Mutating a nanobody against ThiS

The target is the bacterial thiamine biosynthesis protein ThiS: MRVIVNGEQREVSAASVDALLAELDYEGSHFAIALNYDVVPKSRWAETRLKAGDEIEIITPRQGG

The starting nanobody, numbered sequentially rather than by an antibody scheme, is: QVQLQESGGGLVQPGGSLRLSCAASGDVDSIEVMGWYRQSPGKQRELVATILLGPGPDHVYSVKGRFTISRENAKNAWYLQMNSLKPEDTGVYYCHALTRNDEQSWGQGTQVTVSS

Computed backbone of the complex, before any changes:
Amino acid sequence: MRVIVNGEQREVSAASVDALLAELDYEGSHFAIALNYDVVPKSRWAETRLKAGDEIEIITPRQGG
Amino acid sequence: QVQLQESGGGLVQPGGSLRLSCAASGDVDSIEVMGWYRQSPGKQRELVATILLGPGPDHVYSVKGRFTISRENAKNAWYLQMNSLKPEDTGVYYCHALTRNDEQSWGQGTQVTVSS
Repeated sequence: MRVIVNGEQREVSAASVDALLAELDYEGSHFAIALNYDVVPKSRWAETRLKAGDEIEIITPRQGG
Repeated sequence: QVQLQESGGGLVQPGGSLRLSCAASGDVDSIEVMGWYRQSPGKQRELVATILLGPGPDHVYSVKGRFTISRENAKNAWYLQMNSLKPEDTGVYYCHALTRNDEQSWGQGTQVTVSS
């Protein structure tokens, strides 16, 4: 599906927030995640589903890698 | 629990600036994420800016470049600086906190009105 991650369009296979973090190779859990302009608590990452056109902001001390 | 109170809202002309303050009390040391949201008439509440508190440096995200979030070191207050305000910025602004235990807290809101 096509989503917007940190302002850029991306094609992703992940269907949930936690799966997206794994697909994009984010390690650990020290992140803040906003989905469609709303922060998603960590306890809800696995159950929070993604759909085409979703906007995700991943706020992290570490950039890509 | 964390309790939040906003202040600094009001009426401002287009192009003006306004600084909102959020005061936090209770278990403020548990806060990991600080934020500001707004709710425009007829719309859903949406994130404006947020800070991820680090063990080291903080990491800041702001939806609009005209808005800047900052905080006190003691985790008991944070601010939203709003510059170059436009009528579409009118709404109720809420401060927000998320703790390391995934508990969310919200302020009661402060009205910002940008009117020509």

All structures and binding effects here are computed rather than measured, and they may be mistaken.

Under D102S, the predicted affinity of the binder falls steeply. In the starting design, D102 in CDR3 lies against target P41, K42 and S43, hydrogen bonding to the backbone of the last two and to the S43 side chain. A carboxylate suits the start of a helix like this one, where backbone NH groups lack partners, and serine is shorter and uncharged. The mutant cannot be placed reliably on the target, so its contacts are unknown. We keep the starting design.

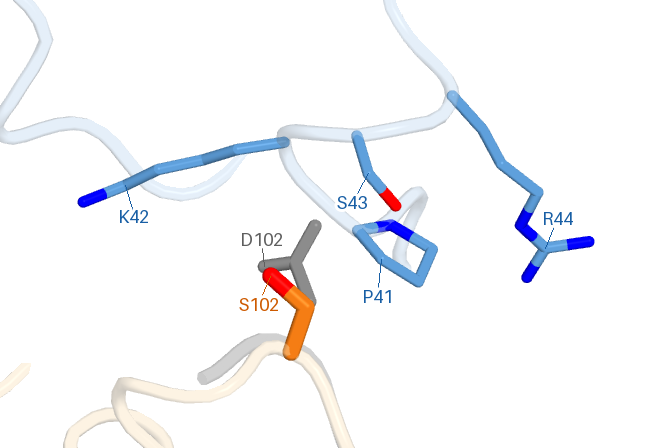
D102S is laid onto the earlier design's pose near target P41, K42, S43 and R44, with the old side chain gray, the new one orange and target residues blue. Each close-up shows one of several predicted models, with close polar atoms joined by dashes; the discussion ignores those that don't recur across predictions.

With E32L/H59S, the binder is predicted to hold the target more tightly. In CDR1, position 32 trades a salt bridge with target K42 for leucine contact with target H30. In CDR2, H59 rests on target T60 and P61 and hydrogen bonds to the T60 backbone; serine keeps that bond, adds one to the R62 backbone and lies against R62. Binder L52 also gains target T60, and binder P57 gains R62. The smaller residue may let the loop settle closer, though we cannot split the credit between the mutations. This becomes the best design so far.

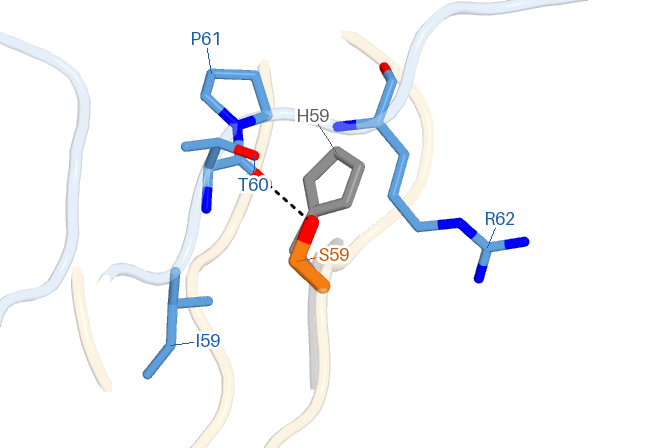
H59S is shown with target I59, T60, P61 and R62.

For L53S/P57D, the predicted outcome is a loss of affinity. Binder position 53, in CDR2, hydrogen bonds to target H30 through its backbone, and serine preserves this. The P57 ring lies against target R62 and G64, whereas aspartate only grazes R62, so an opposite charge does not guarantee a salt bridge. Binder V33 and T50 gain contact with target A32 and I59, respectively, but binder L52 loses A32 and H96 loses V39. Poorer packing at 57 may contribute. Neither mutation is kept.

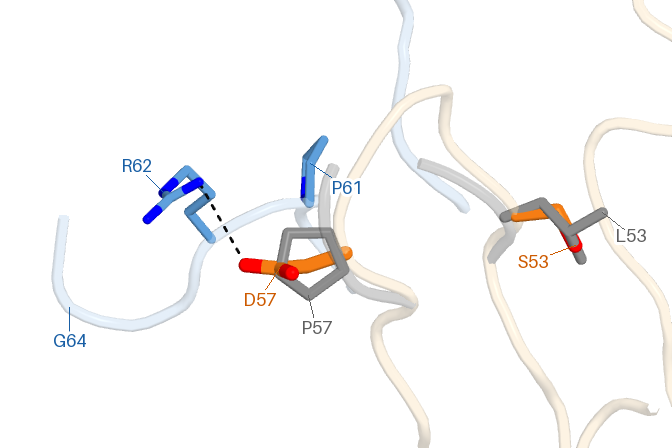
P57D, from the L53S/P57D mutant, is shown with target P61, R62 and G64.

The P57W/D102W mutant should bind much less avidly than the best design so far. It replaces both the proline beside target R62 and G64 and the aspartate bonded to target K42 and S43. Tryptophan cannot accept hydrogen bonds as a carboxylate does, and its bulk could be awkward at either site. No dependable model of the complex emerges to tell us which matters, and we discard both.

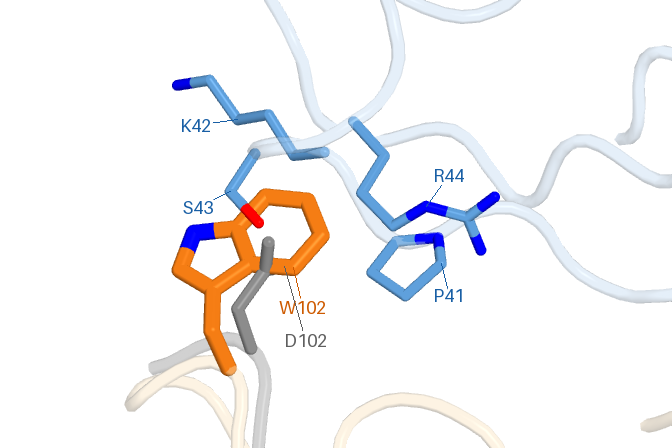
D102W is laid onto the earlier design's pose beside target P41, K42, S43 and R44.

Under L53M/Q104Y, predicted affinity moves downward. The backbone bond from binder position 53 to target H30 again survives. In CDR3, Q104 rests against target P41, and tyrosine exchanges that contact for a hydrogen bond to the backbone of target V39. Binder V33 and T50 again pick up target A32 and I59, but binder L52 loses T60, P57 loses R62 and D102 loses its packing with K42. The new bond apparently fails to repay these scattered losses, and the pair is dropped.

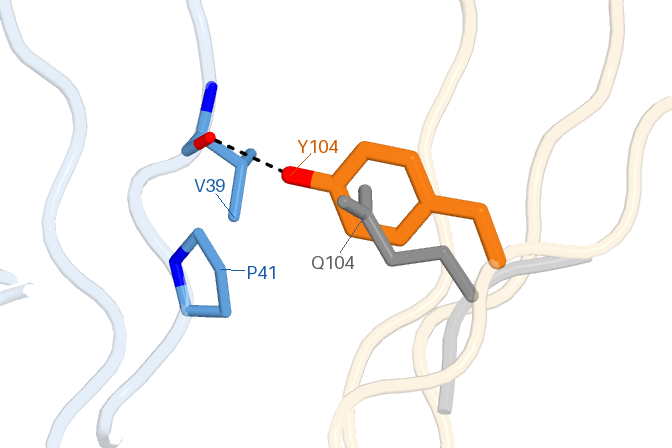
Q104Y is shown with target V39 and P41.

With P57L/R100N, the binder is expected to grip the target more tightly. L57 keeps proline's contacts with target R62 and G64 and adds a backbone-to-backbone hydrogen bond with R62. Unlike proline, leucine has a backbone NH to donate, and it allows the loop more freedom. Position 100, in CDR3, has no lasting contact with the target as either residue. The contacts therefore point toward P57L, although R100N is not tested separately. We carry both forward.

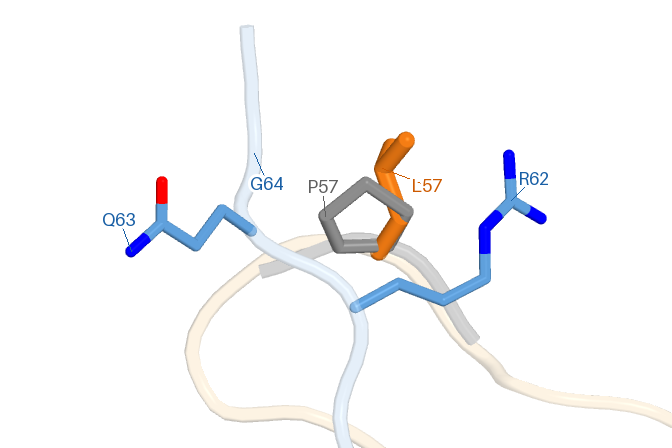
P57L is shown with target R62, Q63 and G64.

For L52I, the prediction is a large loss of affinity. Binder L52, in CDR2, bridges two stretches of the target, touching H30, F31 and A32 on one side and I59, T60 and P61 on the other. The mutant has no trustworthy modelled position on the target. Isoleucine is just as large and hydrophobic but branches nearer the backbone, so this site probably selects for shape. L52 stays.

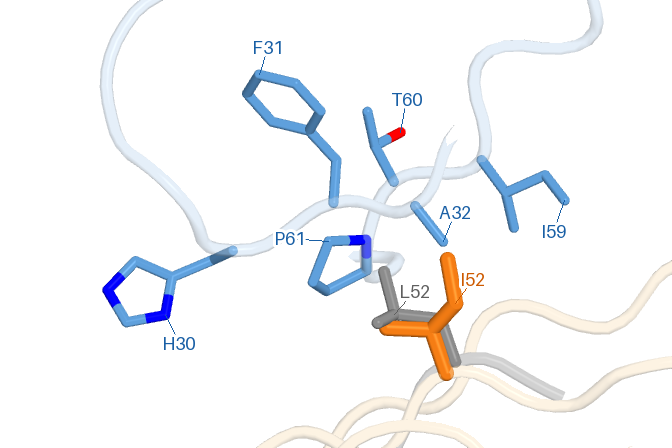
L52I is shown among target H30, F31, A32, I59, T60 and P61.

The G56Q/S59W mutant should bind far less avidly than the best design so far. In CDR2, G56 brushes target R62, while glutamine finds no steady partner. Tryptophan at 59 leans on target T60 and P61 but gives up serine's bond to the T60 backbone and its contact with R62. Binder L52 loses T60 and P61, and L57 loses its packing with R62. The large ring may displace its neighbors, though removing a glycine could also strain the loop. Both are discarded.

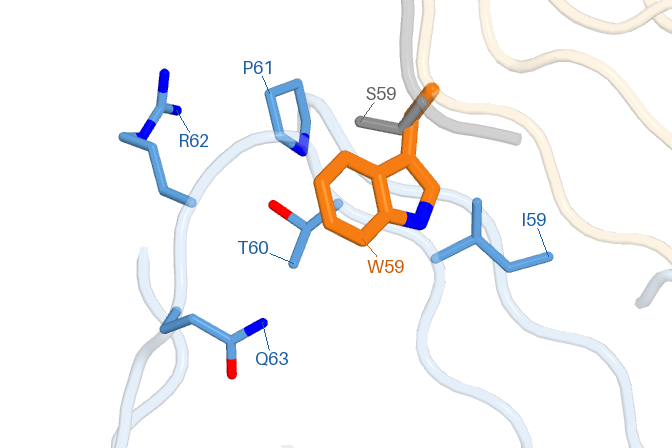
S59W is shown with target I59, T60, P61, R62 and Q63.

Under V33I/D102S, predicted affinity drops sharply. Binder V33, in CDR1, only just reaches target A32, and isoleucine lengthens it slightly, while serine removes the carboxylate facing target K42 and S43. The complex is too uncertain to read new contacts from. The resemblance to the first mutant makes D102S the likelier cause, and we keep neither change.

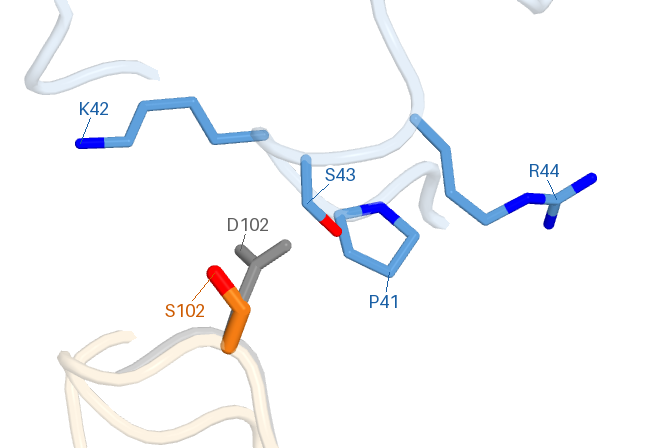
D102S, from the V33I/D102S mutant, is laid onto the earlier design's pose by target P41, K42, S43 and R44.

With T99D/D102S, the binder is predicted to hold the target much more loosely, and it shifts position. CDR3 residue 99, previously without a stable contact, now grazes target F31 and A32. S102 leaves target P41 and S43, bonds to the backbones of F31 and K42, and lies against K42 and W45. Binder L52 loses target H30, T60 and P61. The new CDR3 contacts seem to come at the expense of CDR2, and the pair is set aside.

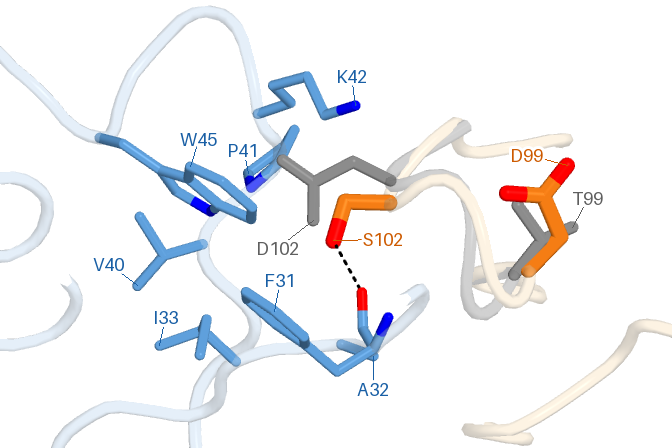
T99D/D102S is shown with the old binder laid onto the new pose, near target F31, A32, P41, K42 and W45.

For D102S alone, now on the best design so far, the predicted outcome is again a large loss of affinity. Of aspartate's contacts with target P41, K42 and S43, serine retains only a bond to the S43 backbone. Binder S59 gains packing with target T60, but L52 loses T60 and P61, and L57 loses G64. In this background, weakening the CDR3 anchor appears to unsettle CDR2 as well. D102 stays.

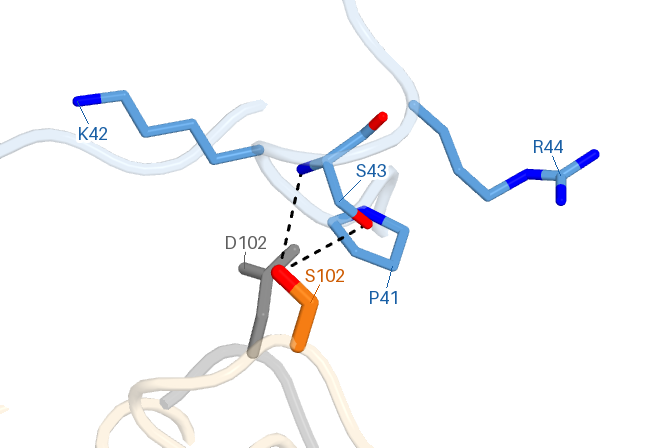
D102S is shown with target P41, K42, S43 and R44.

The G54S/S59I mutant should bind much less avidly than the best design so far. In CDR2, G54 skims target H30, and serine skims both H30 and P61. Isoleucine at 59 contacts target I59, T60 and P61, but it has no hydroxyl, and the bond to the T60 backbone disappears along with the R62 contact. Binder L52 loses target T60, P55 loses H30 and L57 loses its packing with R62. As with G56Q/S59W, either bulk at 59 or the missing glycine could be responsible. Neither is retained.

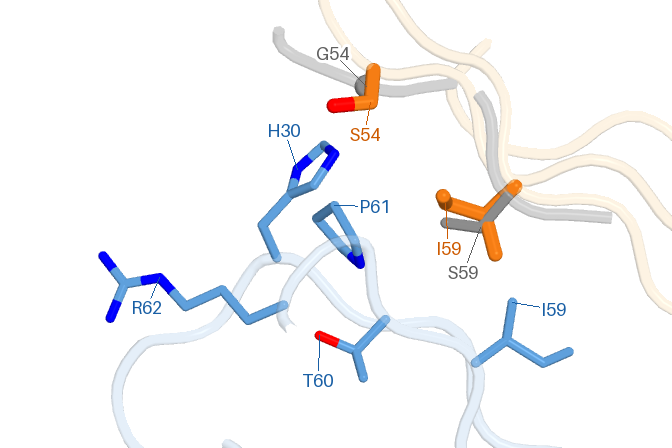
G54S/S59I is shown with target H30, I59, T60, P61 and R62.

Under N101D, predicted affinity stays about where it was. This CDR3 position makes no persistent contact with the target before or after, so the added charge presumably has little to act on, even next to binder D102. We keep N101.

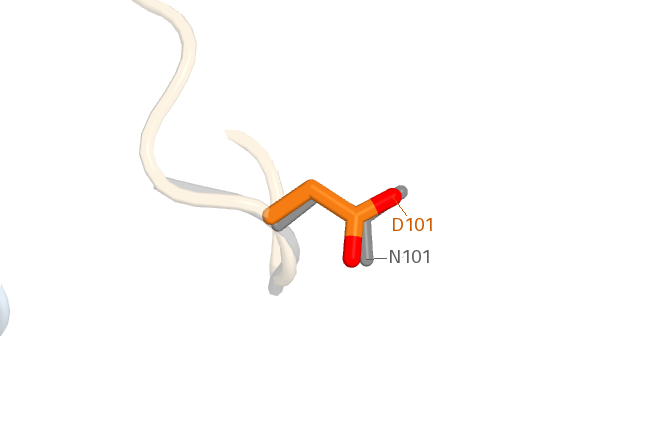
N101D is shown with no target residue near enough to draw.

With G54I, the binder is expected to bind far more loosely. Isoleucine turns glycine's light touch on target H30 into full contact, and binder L57 gains target P61. However, binder L52 loses target H30 and A32, and L53 loses its backbone bond to H30. This single mutation suggests that the loop needs glycine's small size or backbone freedom to seat its neighbors, which also fits G54S/S59I. G54 stays.

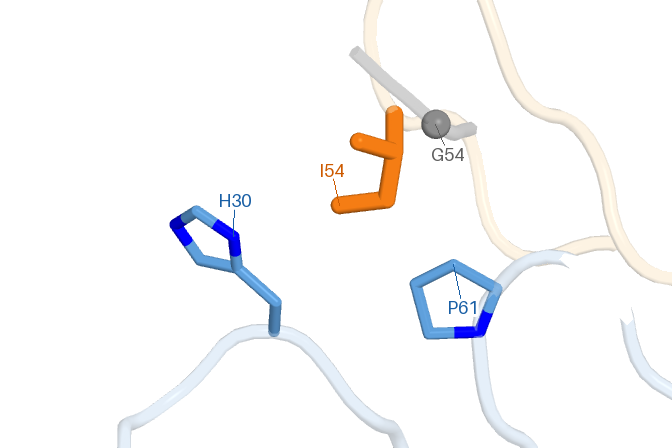
G54I is shown with target H30 and P61.

For D58F, the predicted outcome is a loss of affinity. Binder D58, in CDR2, hydrogen bonds through its backbone to target R62, whereas phenylalanine has no consistent contact. Binder L57 gains target P61, but P55 loses H30 and S59 loses R62. A side chain can evidently matter even when the backbone makes the bond, perhaps by shaping the loop. We keep aspartate.

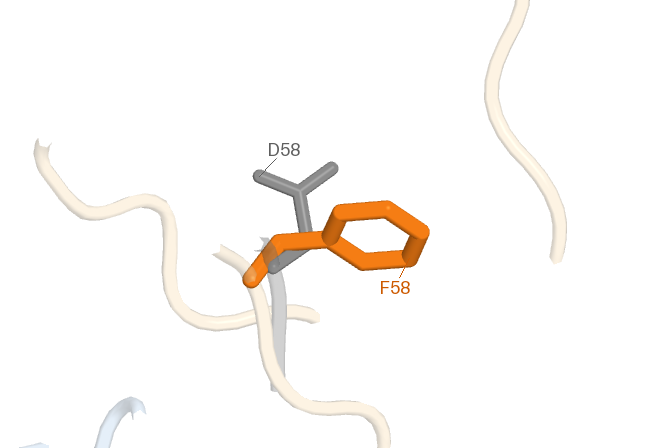
D58F is shown with no target residue within drawing range.

The T50L mutant should bind more avidly than the best design so far. Binder T50, in CDR2, scarcely reaches target I59, while leucine nestles against both A32 and I59. These are nonpolar residues on target strands, already touched by binder L52. A longer, hydrophobic side chain probably fills spare room there, and it does so without costing other contacts. T50L is carried forward.

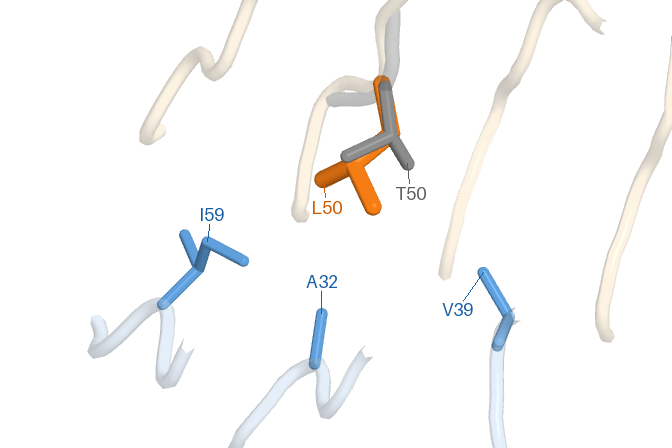
T50L is shown with target A32, V39 and I59.

Under L57P/S59H, which restores two starting residues, predicted affinity declines. Binder L57 now lies along target R62, Q63 and G64, and proline holds none of them. Histidine at 59 leans on target T60 and P61 without serine's bond to the T60 backbone. Binder L52 loses T60 and P61, and L32 loses target H30. Histidine, tryptophan and isoleucine at 59 have all coincided with L52 lacking T60, which suggests competition for space. We keep L57 and S59.

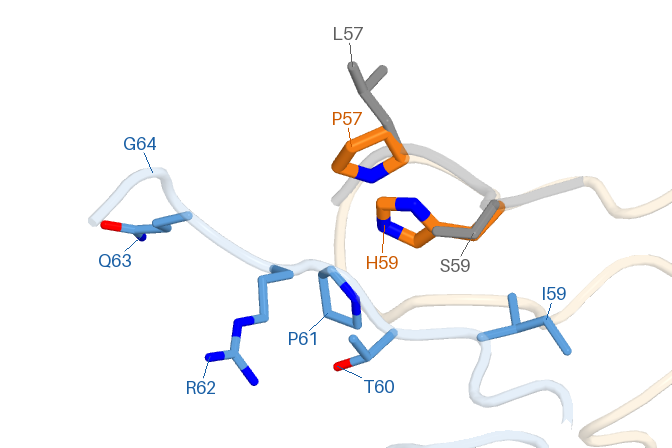
L57P/S59H is shown with target I59, T60, P61, R62, Q63 and G64.

With V33I alone, the binder is predicted to bind about as well as the best design so far. Isoleucine firms up valine's faint contact with target A32, but binder L32 loses target H30, H96 loses V39 and Q104 loses P41. The gain and losses may simply cancel. This supports suspecting D102S in the earlier V33I/D102S mutant, although the background has changed. V33 stays.

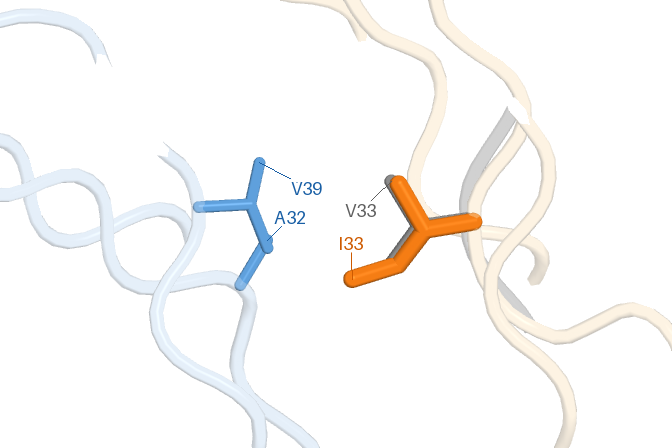
V33I is shown with target A32 and V39.

For M34L/D102S, the prediction is essentially no change in affinity. Binder position 34, in CDR1, has no sustained target contact as either residue. S102 loses target P41, the packing with K42 and the bond to the S43 side chain, yet it still touches S43 and bonds to the backbones of both K42 and S43. Serine can therefore serve here. M34L or the earlier T50L may help hold it in place, but the contacts do not explain how. The mutant is not adopted.

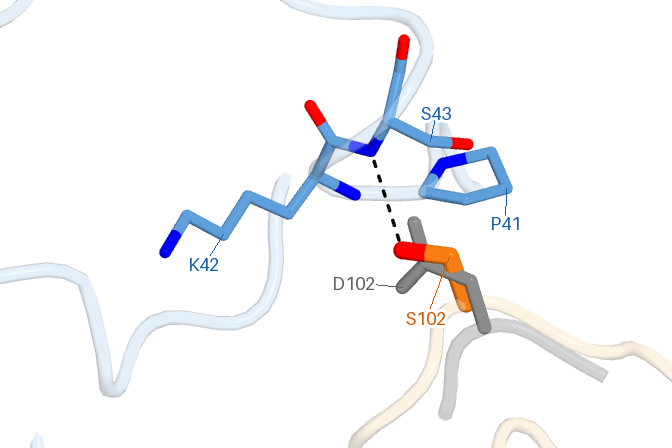
D102S, from the M34L/D102S mutant, is shown with target P41, K42 and S43.

The best design overall carries E32L/T50L/P57L/H59S/R100N. It has a confidently modelled interface and is predicted to bind far better than the start.

Its sequence is: QVQLQESGGGLVQPGGSLRLSCAASGDVDSILVMGWYRQSPGKQRELVALILLGPGLDSVYSVKGRFTISRENAKNAWYLQMNSLKPEDTGVYYCHALTNNDEQSWGQGTQVTVSS

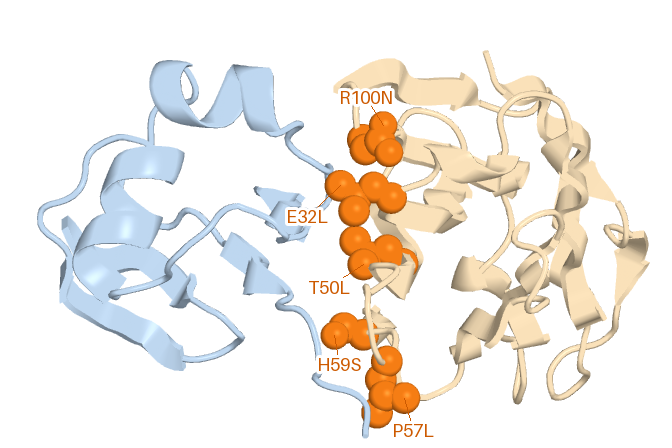
The whole final complex is shown with the target pale blue, the binder pale orange and the side chains that differ from the start as orange spheres.

Against ThiS, the predictions favor leucines at binder positions 50 and 52 to cover target A32 and I59, with L52 also reaching H30, F31, T60 and P61. They favor a small polar residue at 59 that bonds to the target T60 backbone, and leucine at 57 along target R62 to G64. Binder L32 rests on target H30 in place of the original salt bridge. The evidence for positions 32, 57 and 59 comes only from paired mutations.

In CDR3, aspartate at 102 is the most dependable partner for target K42 and S43, with serine matching it in only one background. Binder H96, L98 and Q104 cover target V39 and P41. The framework also contributes, though it is never mutated: binder Y37, E46, L47 and V63 meet the target's Y37 to V39 loop, and binder Y61 meets target E57 and I59.

The predictions argue against isoleucine at binder position 52, replacing G54, phenylalanine at 58 and, less directly, bulk at 59. Above all, they favor additions that leave L52 and the surrounding backbone hydrogen bonds undisturbed.